Student: An aspartate on a helix of this DUF1653 domain-containing protein offers a charged handle beside a stretch of hydrophobic surface. That protein is the target, and the binder is a nanobody.

Target sequence: MNDKITLGKYRHYKGNEYYVEDVARHSEDLSYLVVYRCLYGEFGLWVRPLEMFLEDVTIDGVVQPRFAYQGPLTSADIDAMPEAVRAKVLANQ

Starting nanobody: QVQLQESGGGLVQAGGSLRLSCAASGNISDDDYMGWYRQAPGKEREFVAAILSSGNTYYADSVKGRFTISRDNAKNTVYLQMNSLKPEDTAVYYCASGLVRYWGQGTQVTVSS

Predicted complex (target, then binder):
């Protein structure tokens, strides 16, 4: 599954950042779902169809990725996490 | 390419101490974090400790108060001071670099009762 998407930090075109943790399969239709976590607010965990996560969007005539890869998590990203979230992220490295 | 080399493992009696070292070579980003993980036979690898570029440190609950992670930036070396060792600390200990996801070869720590 790693060939489909690079795990790591992504920036949504509106500016918020997310951590893509994994790719899962939908048990009913076998499609791929991106499992990702907000790097802001309550740091909630979400899923989105893989193709929708990777698609481009057009904003004011400019085509750009909906989510742009930024690289792996940084020390600053880890420091900003609530303790429970940080423990899970460090354990899953 | 980054290379990580662990050292300092061995056999020690319960209650004893060991200090593990991880020498890093290659270009390590200022944003990188370094950590220690361990794997006992038949178990999944588990987190032990991390030191961030900020200097902040984080520990698994099972080692808090007994283990201390530190870093010498001049030597590109991360240390794990392990005190009050218990038989359940027996494992292969791996050094890891979070940003580049590199792992060392591991060093065996065996704590006898």
């Amino acid at each position: 599954m790693n060939d489909k998407i690079t795990l790591g930090k992504y920036r949504h075109y509106k500016g918020n950042e997310y951590y893509v943790e994994d790719v899962a399969r939908h048990s009913e239709d076998l499609s791929y779902l991106v499992v990702y976590r907000c790097l802001y607010g309550e740091f909630g965990l979400w899923v989105r169809p893989l193709e929708m996560f990777l698609e481009d969007v057009t904003i004011d005539g400019v085509v750009q990725p909906r989510f742009a890869y930024q690289g792996p998590l940084t020390s600053a990203d880890i420091d900003a996490m609530p303790e429970a979230v940080r423990a899970k992220v460090l354990a899953n490295q | 390419q980054v290379q990580l080399q662990e050292s300092g493992g061995g056999l020690v009696q319960a209650g004893g101490s060991l200090r593990l070292s991880c020498a890093a070579s290659g270009n390590i980003s200022d944003d990188d974090y370094m950590g220690w993980y361990r794997q006992a036979p038949g178990k999944e690898r588990e987190f032990v400790a991390a030191i961030l570029s900020s200097g902040n440190t984080y520990y698994a609950d099972s080692v808090k108060g007994r283990f201390t992670i530190s870093r010498d930036n001049a030597k590109n070396t991360v240390y794990l001071q392990m005190n009050s060792l218990k038989p359940e600390d027996t494992a292969v200990y791996y050094c890891a670099s979070g940003l580049v996801r590199y792992w060392g070869q591991g060093t065996q720590v065996t704590v006898s009762s």

How do they meet?

Tutor: That aspartate, target Asp79, hydrogen-bonds with Ser54, Asn56 and Tyr58 in the binder's CDR2 loop. CDR1 lies against target Thr74 and Ser75, CDR3 touches target Pro72, and the framework covers target Leu90. Numbering runs sequentially along each chain, without an antibody scheme. All structures and binding outcomes here are computed predictions, not measurements.

Student: If binder Leu52 changes to Ile, does the nanobody lose grip?

Tutor: Yes, its predicted grip loosens greatly. Leu52, in CDR2, rests against target Ser75, Ile78 and Asp79, whereas the variant has no reliable placement. Isoleucine branches nearer the backbone and may fit awkwardly.

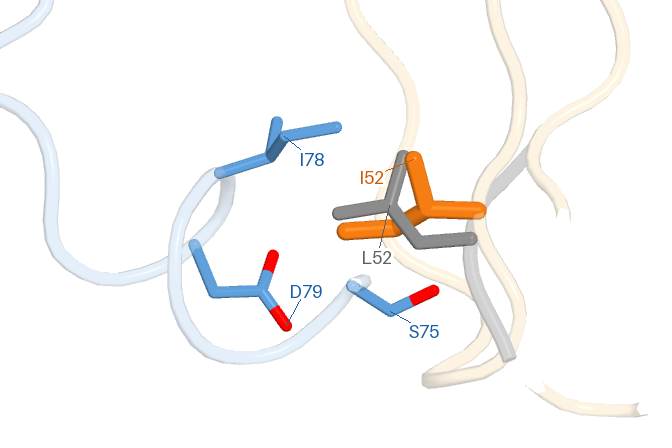
Binder Leu52 to Ile, with the old side chain gray, the new one orange, and target Ser75, Ile78 and Asp79 blue. Dashes in these pictures mark polar contacts in a single prediction; only those that persist from model to model count as bonds in the text.

Student: Does Leu52 to Asn impair binding?

Tutor: Yes, predicted binding is severely impaired. Again no dependable pose emerges, though a polar amide may be costly to bury beside target Ile78.

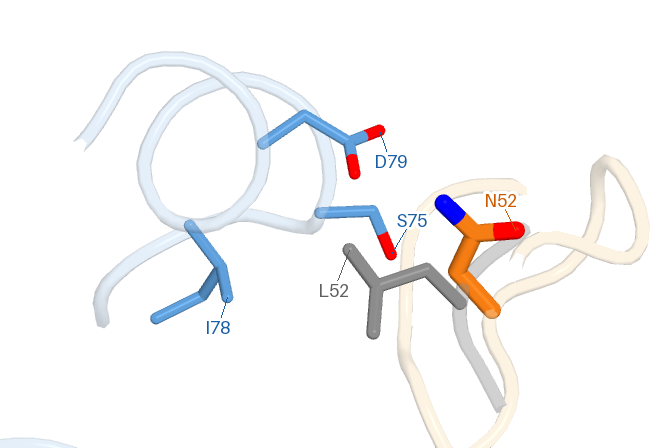
Leu52 to Asn, laid onto the earlier pose, with target Ser75, Ile78 and Asp79.

Student: Does Leu52 to Gln make it stick better?

Tutor: No, modelled binding is far worse. The longer amide also leaves the docking uncertain, suggesting that similar bulk is not enough to replace leucine. The starting sequence remains the working design.

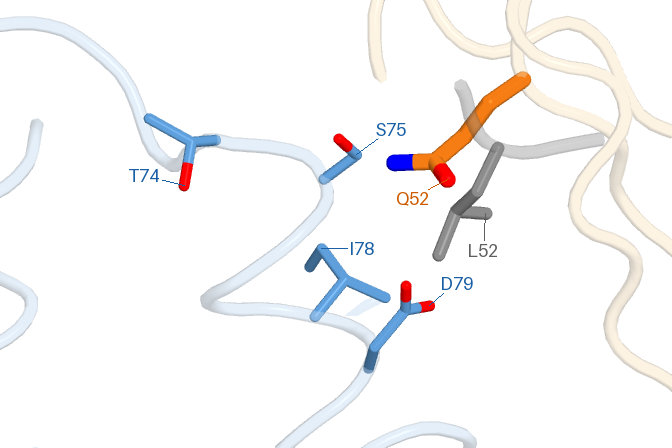
Leu52 to Gln, with target Thr74, Ser75, Ile78 and Asp79.

Student: After Ser54 to Asp, how well does it bind?

Tutor: Less well, the prediction says. Serine hydrogen-bonds to target Asp79, and a second carboxylate would plausibly repel that partner, although the variant's pose is too uncertain to show it.

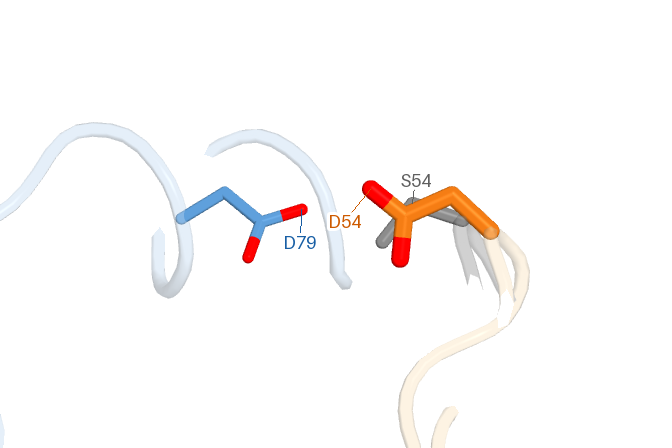
Ser54 to Asp, with target Asp79.

Student: Estimate whether Tyr33 to Val improves, impairs or maintains binding.

Tutor: It likely improves predicted binding, and it enters the working design. This CDR1 tyrosine touches target Ile78 and hydrogen-bonds to target Gln93, while valine sits against target Thr74 and Ser75. Binder Leu99 now trades target Pro72 for Leu73 and Ile78, so removing the ring may let CDR3 reach the hydrophobic surface.

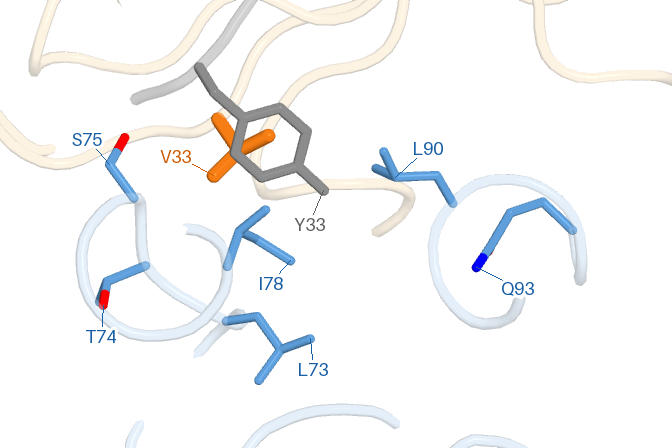
Tyr33 to Val, with target Thr74, Ser75, Ile78 and Gln93.

Student: Is Asn56 to Val with Gly98 to Asn harmful or helpful?

Tutor: Harmful, as modelled. Valine cannot keep the hydrogen bond to target Asp79, and binder Ser54 loses its own. Asn98, in CDR3, gains contact with target Pro72. Neither change can be blamed separately.

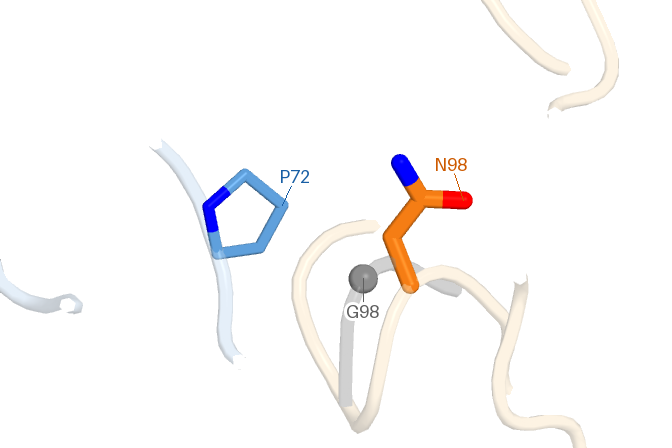
Gly98 to Asn, with target Pro72.

Student: Would Asp32 to Gln loosen its grip?

Tutor: Yes, the computed grip loosens. In CDR1, the backbone of Asp32 hydrogen-bonds to target Ser75, which glutamine only grazes. Binder Val33 also leaves target Thr74, so the loop may sit less snugly.

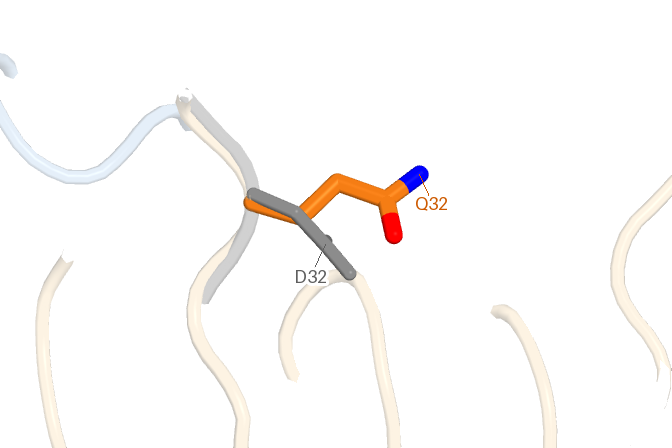
Asp32 to Gln, with no target residue near enough to draw.

Student: Does Val100 to Thr impair binding?

Tutor: No, predicted binding is about intact. This CDR3 valine leans on target Gln93, while the similarly shaped threonine just brushes target Asn92 and Gln93. That packing seems to matter little, and valine stays.

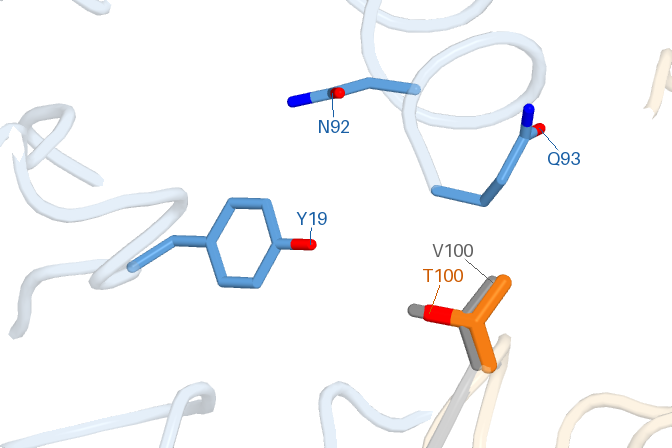
Val100 to Thr, with target Tyr19, Asn92 and Gln93.

Student: Does Leu99 to Phe make it stick better?

Tutor: Yes, predicted binding improves, and Phe99 joins Val33 in the working design. The ring keeps leucine's contacts with target Leu73 and Ile78 and extends to target Val89, Leu90 and Gln93. It appears to fill this mostly hydrophobic patch more completely.

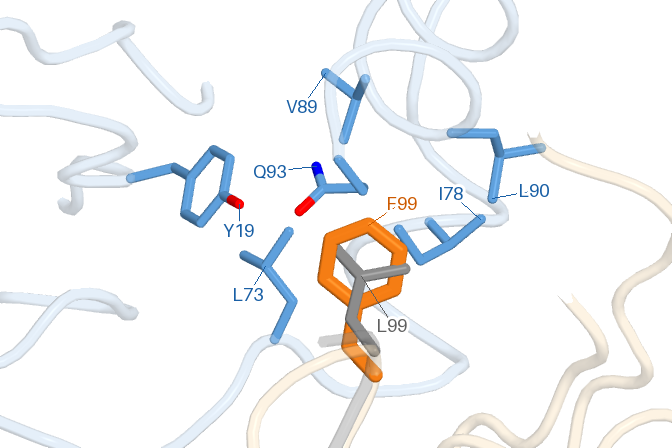
Leu99 to Phe, with target Leu73, Ile78, Val89, Leu90 and Gln93.

Student: After Phe99 to Trp, how well does it bind?

Tutor: Far less well, by prediction. Tryptophan keeps the same partners and adds a hydrogen bond to target Tyr19, while binder Asp31 loses some contacts with target Thr74 and Ser75. The larger ring may strain the fit, but the contacts alone don't explain such a drop.

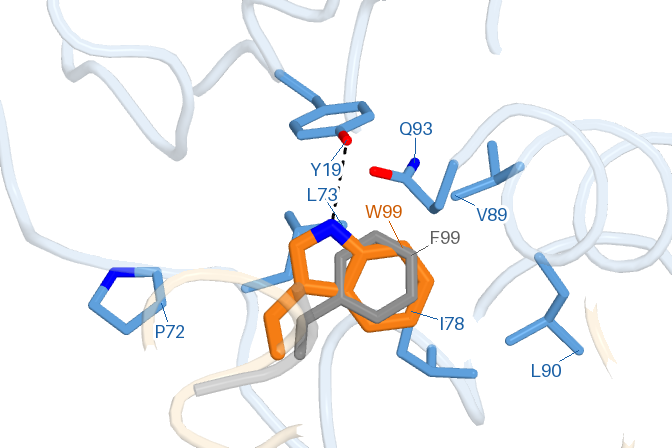
Phe99 to Trp, with target Tyr19, Leu73, Ile78 and Leu90.

Student: What is your estimate for Ser53 to Tyr with Val100 to Asn?

Tutor: Expected binding is greatly impaired. In CDR2, Tyr53 keeps the backbone hydrogen bond to target Ser75 but loses the one from serine's hydroxyl. Asn100 still touches target Gln93, yet binder Phe99 lets go of target Leu90 and Gln93. Either change could be responsible.

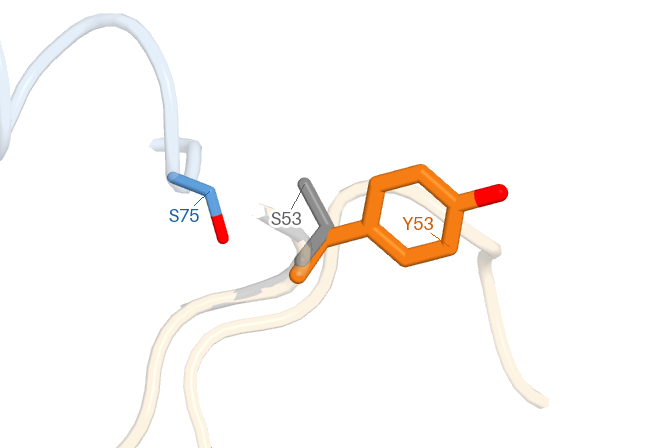
Ser53 to Tyr, with target Ser75.

Student: Is Asp31 to Glu with Asp32 to Ile harmful or helpful?

Tutor: Very harmful, in the prediction. Glu31 loses aspartate's hydrogen bonds to target Thr74, Ser75 and Ala76, while Ile32 exchanges a backbone bond to target Ser75 for packing along target Pro72, Leu73 and Thr74. The binder shifts, apparently into a poorer position.

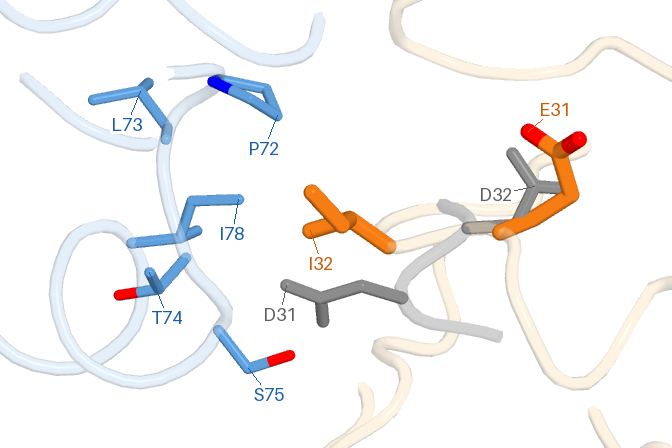
Asp31 to Glu and Asp32 to Ile, with the old binder laid onto the new pose, beside target Pro72 through Ser75.

Student: Would Ala50 to Ile cost it grip?

Tutor: No, the modelled grip stays about the same. This CDR2 alanine scarcely reaches target Leu90, and isoleucine settles against it, but binder Asp31 loses some contacts. With no clear gain, alanine stays.

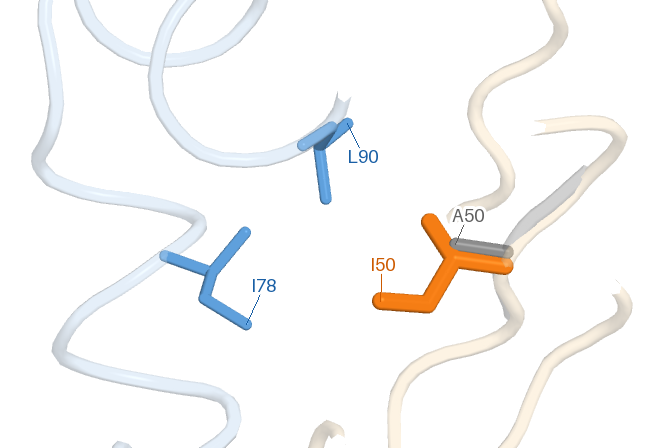
Ala50 to Ile, with target Ile78 and Leu90.

Student: Does Phe99 to Thr impair binding?

Tutor: Yes, predicted binding falls sharply. Threonine retains target Leu73 and Gln93 but misses target Ile78, Val89 and Leu90, presumably being too short to span the patch.

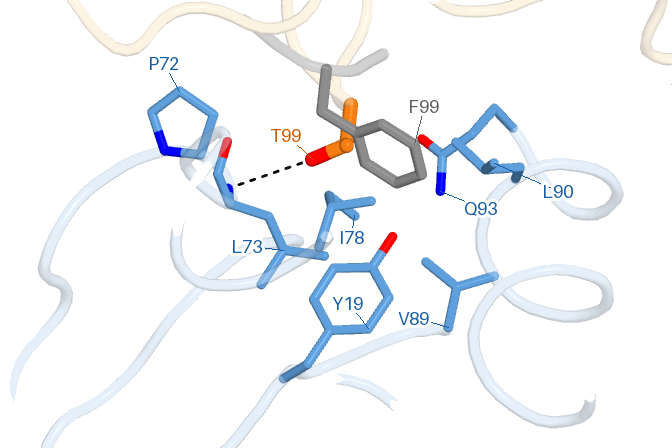
Phe99 to Thr, with target Leu73, Ile78, Val89, Leu90 and Gln93.

Student: Does Val33 to Tyr with Gly98 to Asn make it stick better?

Tutor: No, computed binding is far worse. Position 33 moves from target Thr74 and Ser75 onto Ile78 and Leu90, and binder Phe99 loses that leucine. Asn98, like glycine, only skims target Pro72. The two rings may compete for space, though Asn98 could also contribute.

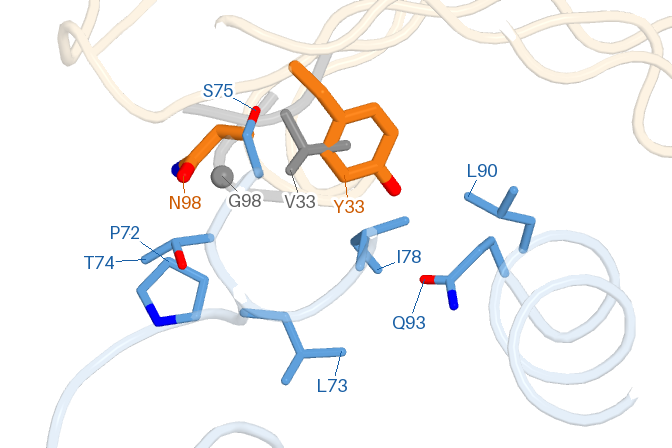
Val33 to Tyr and Gly98 to Asn, with target Pro72, Ser75, Ile78 and Leu90.

Student: After Asp31 to Leu, how well does it bind?

Tutor: Probably about as well, as modelled. Leucine gives up the hydrogen bonds around target Thr74 and Ser75 and finds no stable partner. Binder Asp32 gains contacts with both residues, perhaps compensating. The working design keeps Asp31.

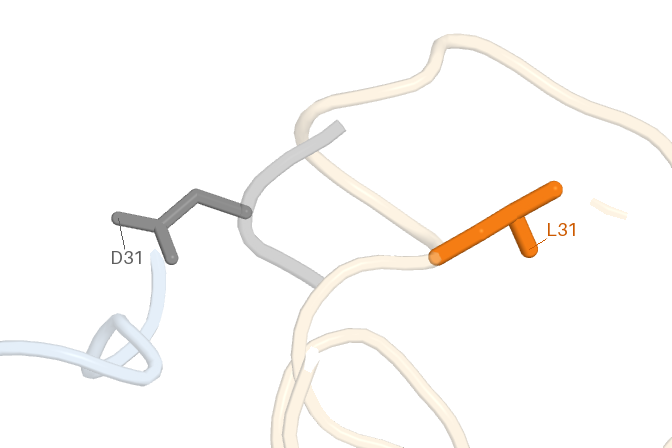
Asp31 to Leu, with the old binder laid onto the new pose and no target residue near enough to draw.

Student: What do you estimate for Phe99 to Asn?

Tutor: A large loss of predicted binding. Of the ring's partners, only target Leu73 remains. A small polar amide seems a poor cover for this hydrophobic surface.

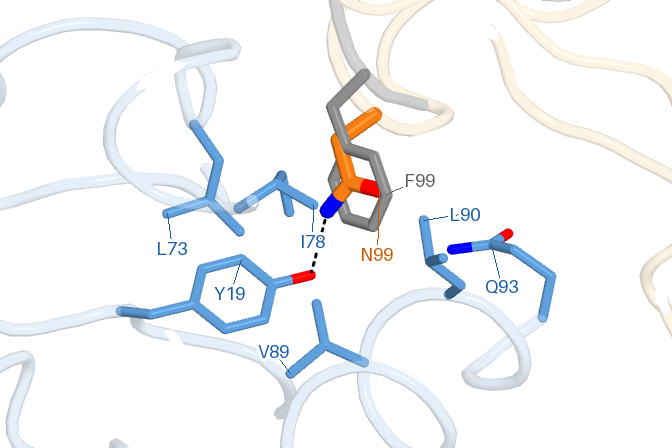
Phe99 to Asn, with target Leu73, Ile78, Val89 and Leu90.

Student: Is Asn56 to Tyr harmful or helpful?

Tutor: Neither; it is predicted to be roughly neutral and is not kept. Tyrosine makes no lasting contact, and binder positions 54, 56 and 58 all lose their hydrogen bonds to target Asp79. The contacts don't explain why that costs so little.

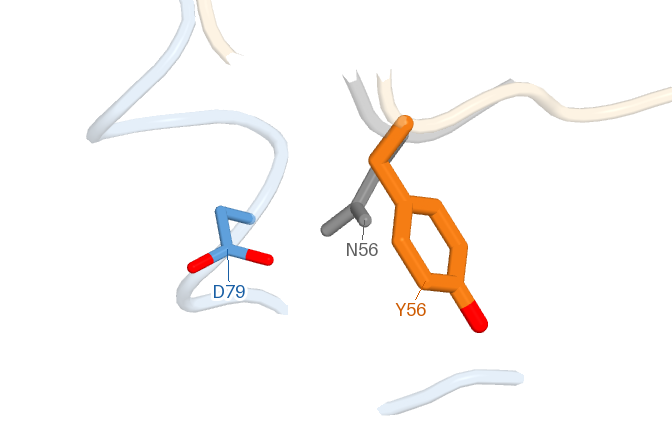
Asn56 to Tyr, with target Asp79.

Student: With Leu52 to Gly and Gly98 to Ile, would it lose grip?

Tutor: No, its predicted grip tightens, and both changes are kept. Glycine gives up leucine's packing and only grazes target Ser75, but binder Tyr58 now reaches target Ile78, and binder Ala50 and Asn56 settle against target Leu90 and Asp79, respectively. Position 98 goes from skimming target Pro72 to resting on target Gln93. Binder Asp31 loses some hydrogen bonds. Removing a side chain may let CDR2 nestle closer, but neither change is tested alone.

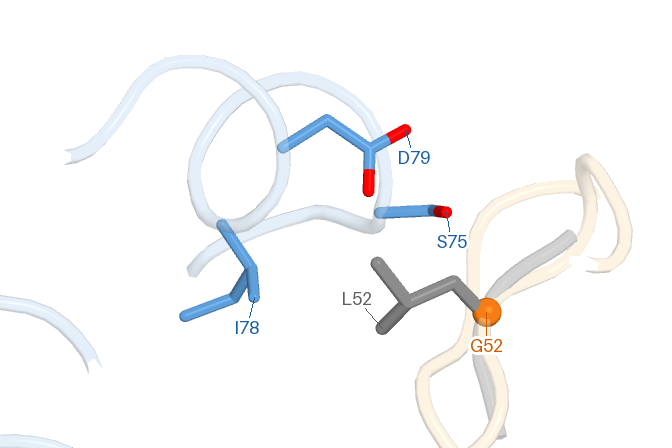
Leu52 to Gly, with target Ser75, Ile78 and Asp79.

Student: Which design is best overall?

Tutor: The one combining Tyr33 to Val, Leu52 to Gly, Gly98 to Ile and Leu99 to Phe. It is predicted to bind far better than the start, with a confidently modelled interface.

Final sequence: QVQLQESGGGLVQAGGSLRLSCAASGNISDDDVMGWYRQAPGKEREFVAAIGSSGNTYYADSVKGRFTISRDNAKNTVYLQMNSLKPEDTAVYYCASIFVRYWGQGTQVTVSS

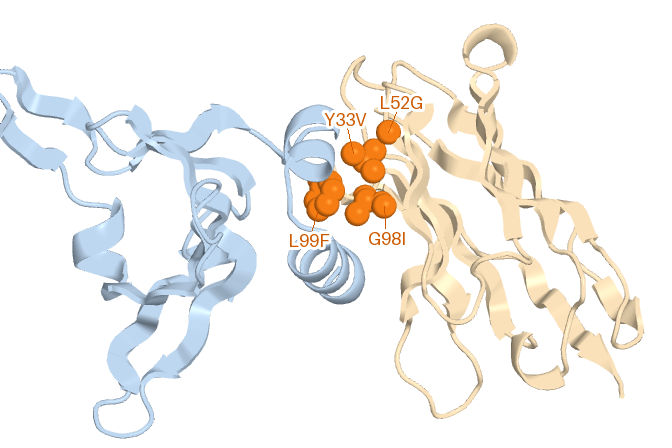
The final complex, with the target pale blue, the binder pale orange, and side chains that differ from the start as orange spheres.

Student: What does this target want from a binder?

Tutor: The predictions favor phenylalanine at binder position 99, spanning target Leu73, Ile78, Val89 and Leu90. Leucine does less well, and tryptophan, threonine and asparagine far less. They prefer compact valine to tyrosine at 33, and favor glycine at 52 paired with isoleucine at 98, while disfavoring isoleucine or an amide at 52.

Around that core, the favored design keeps binder Tyr37 and Phe47 at target Leu90, binder Ser53 at target Ser75, and binder Ser54 at target Asp79. Avoid aspartate at 54 and glutamine at 32. Binder positions 31, 50, 56 and 100 each tolerate the single change tried there. Overall, the predictions seem to reward a well-fitted hydrophobic core more consistently than extra hydrogen bonds.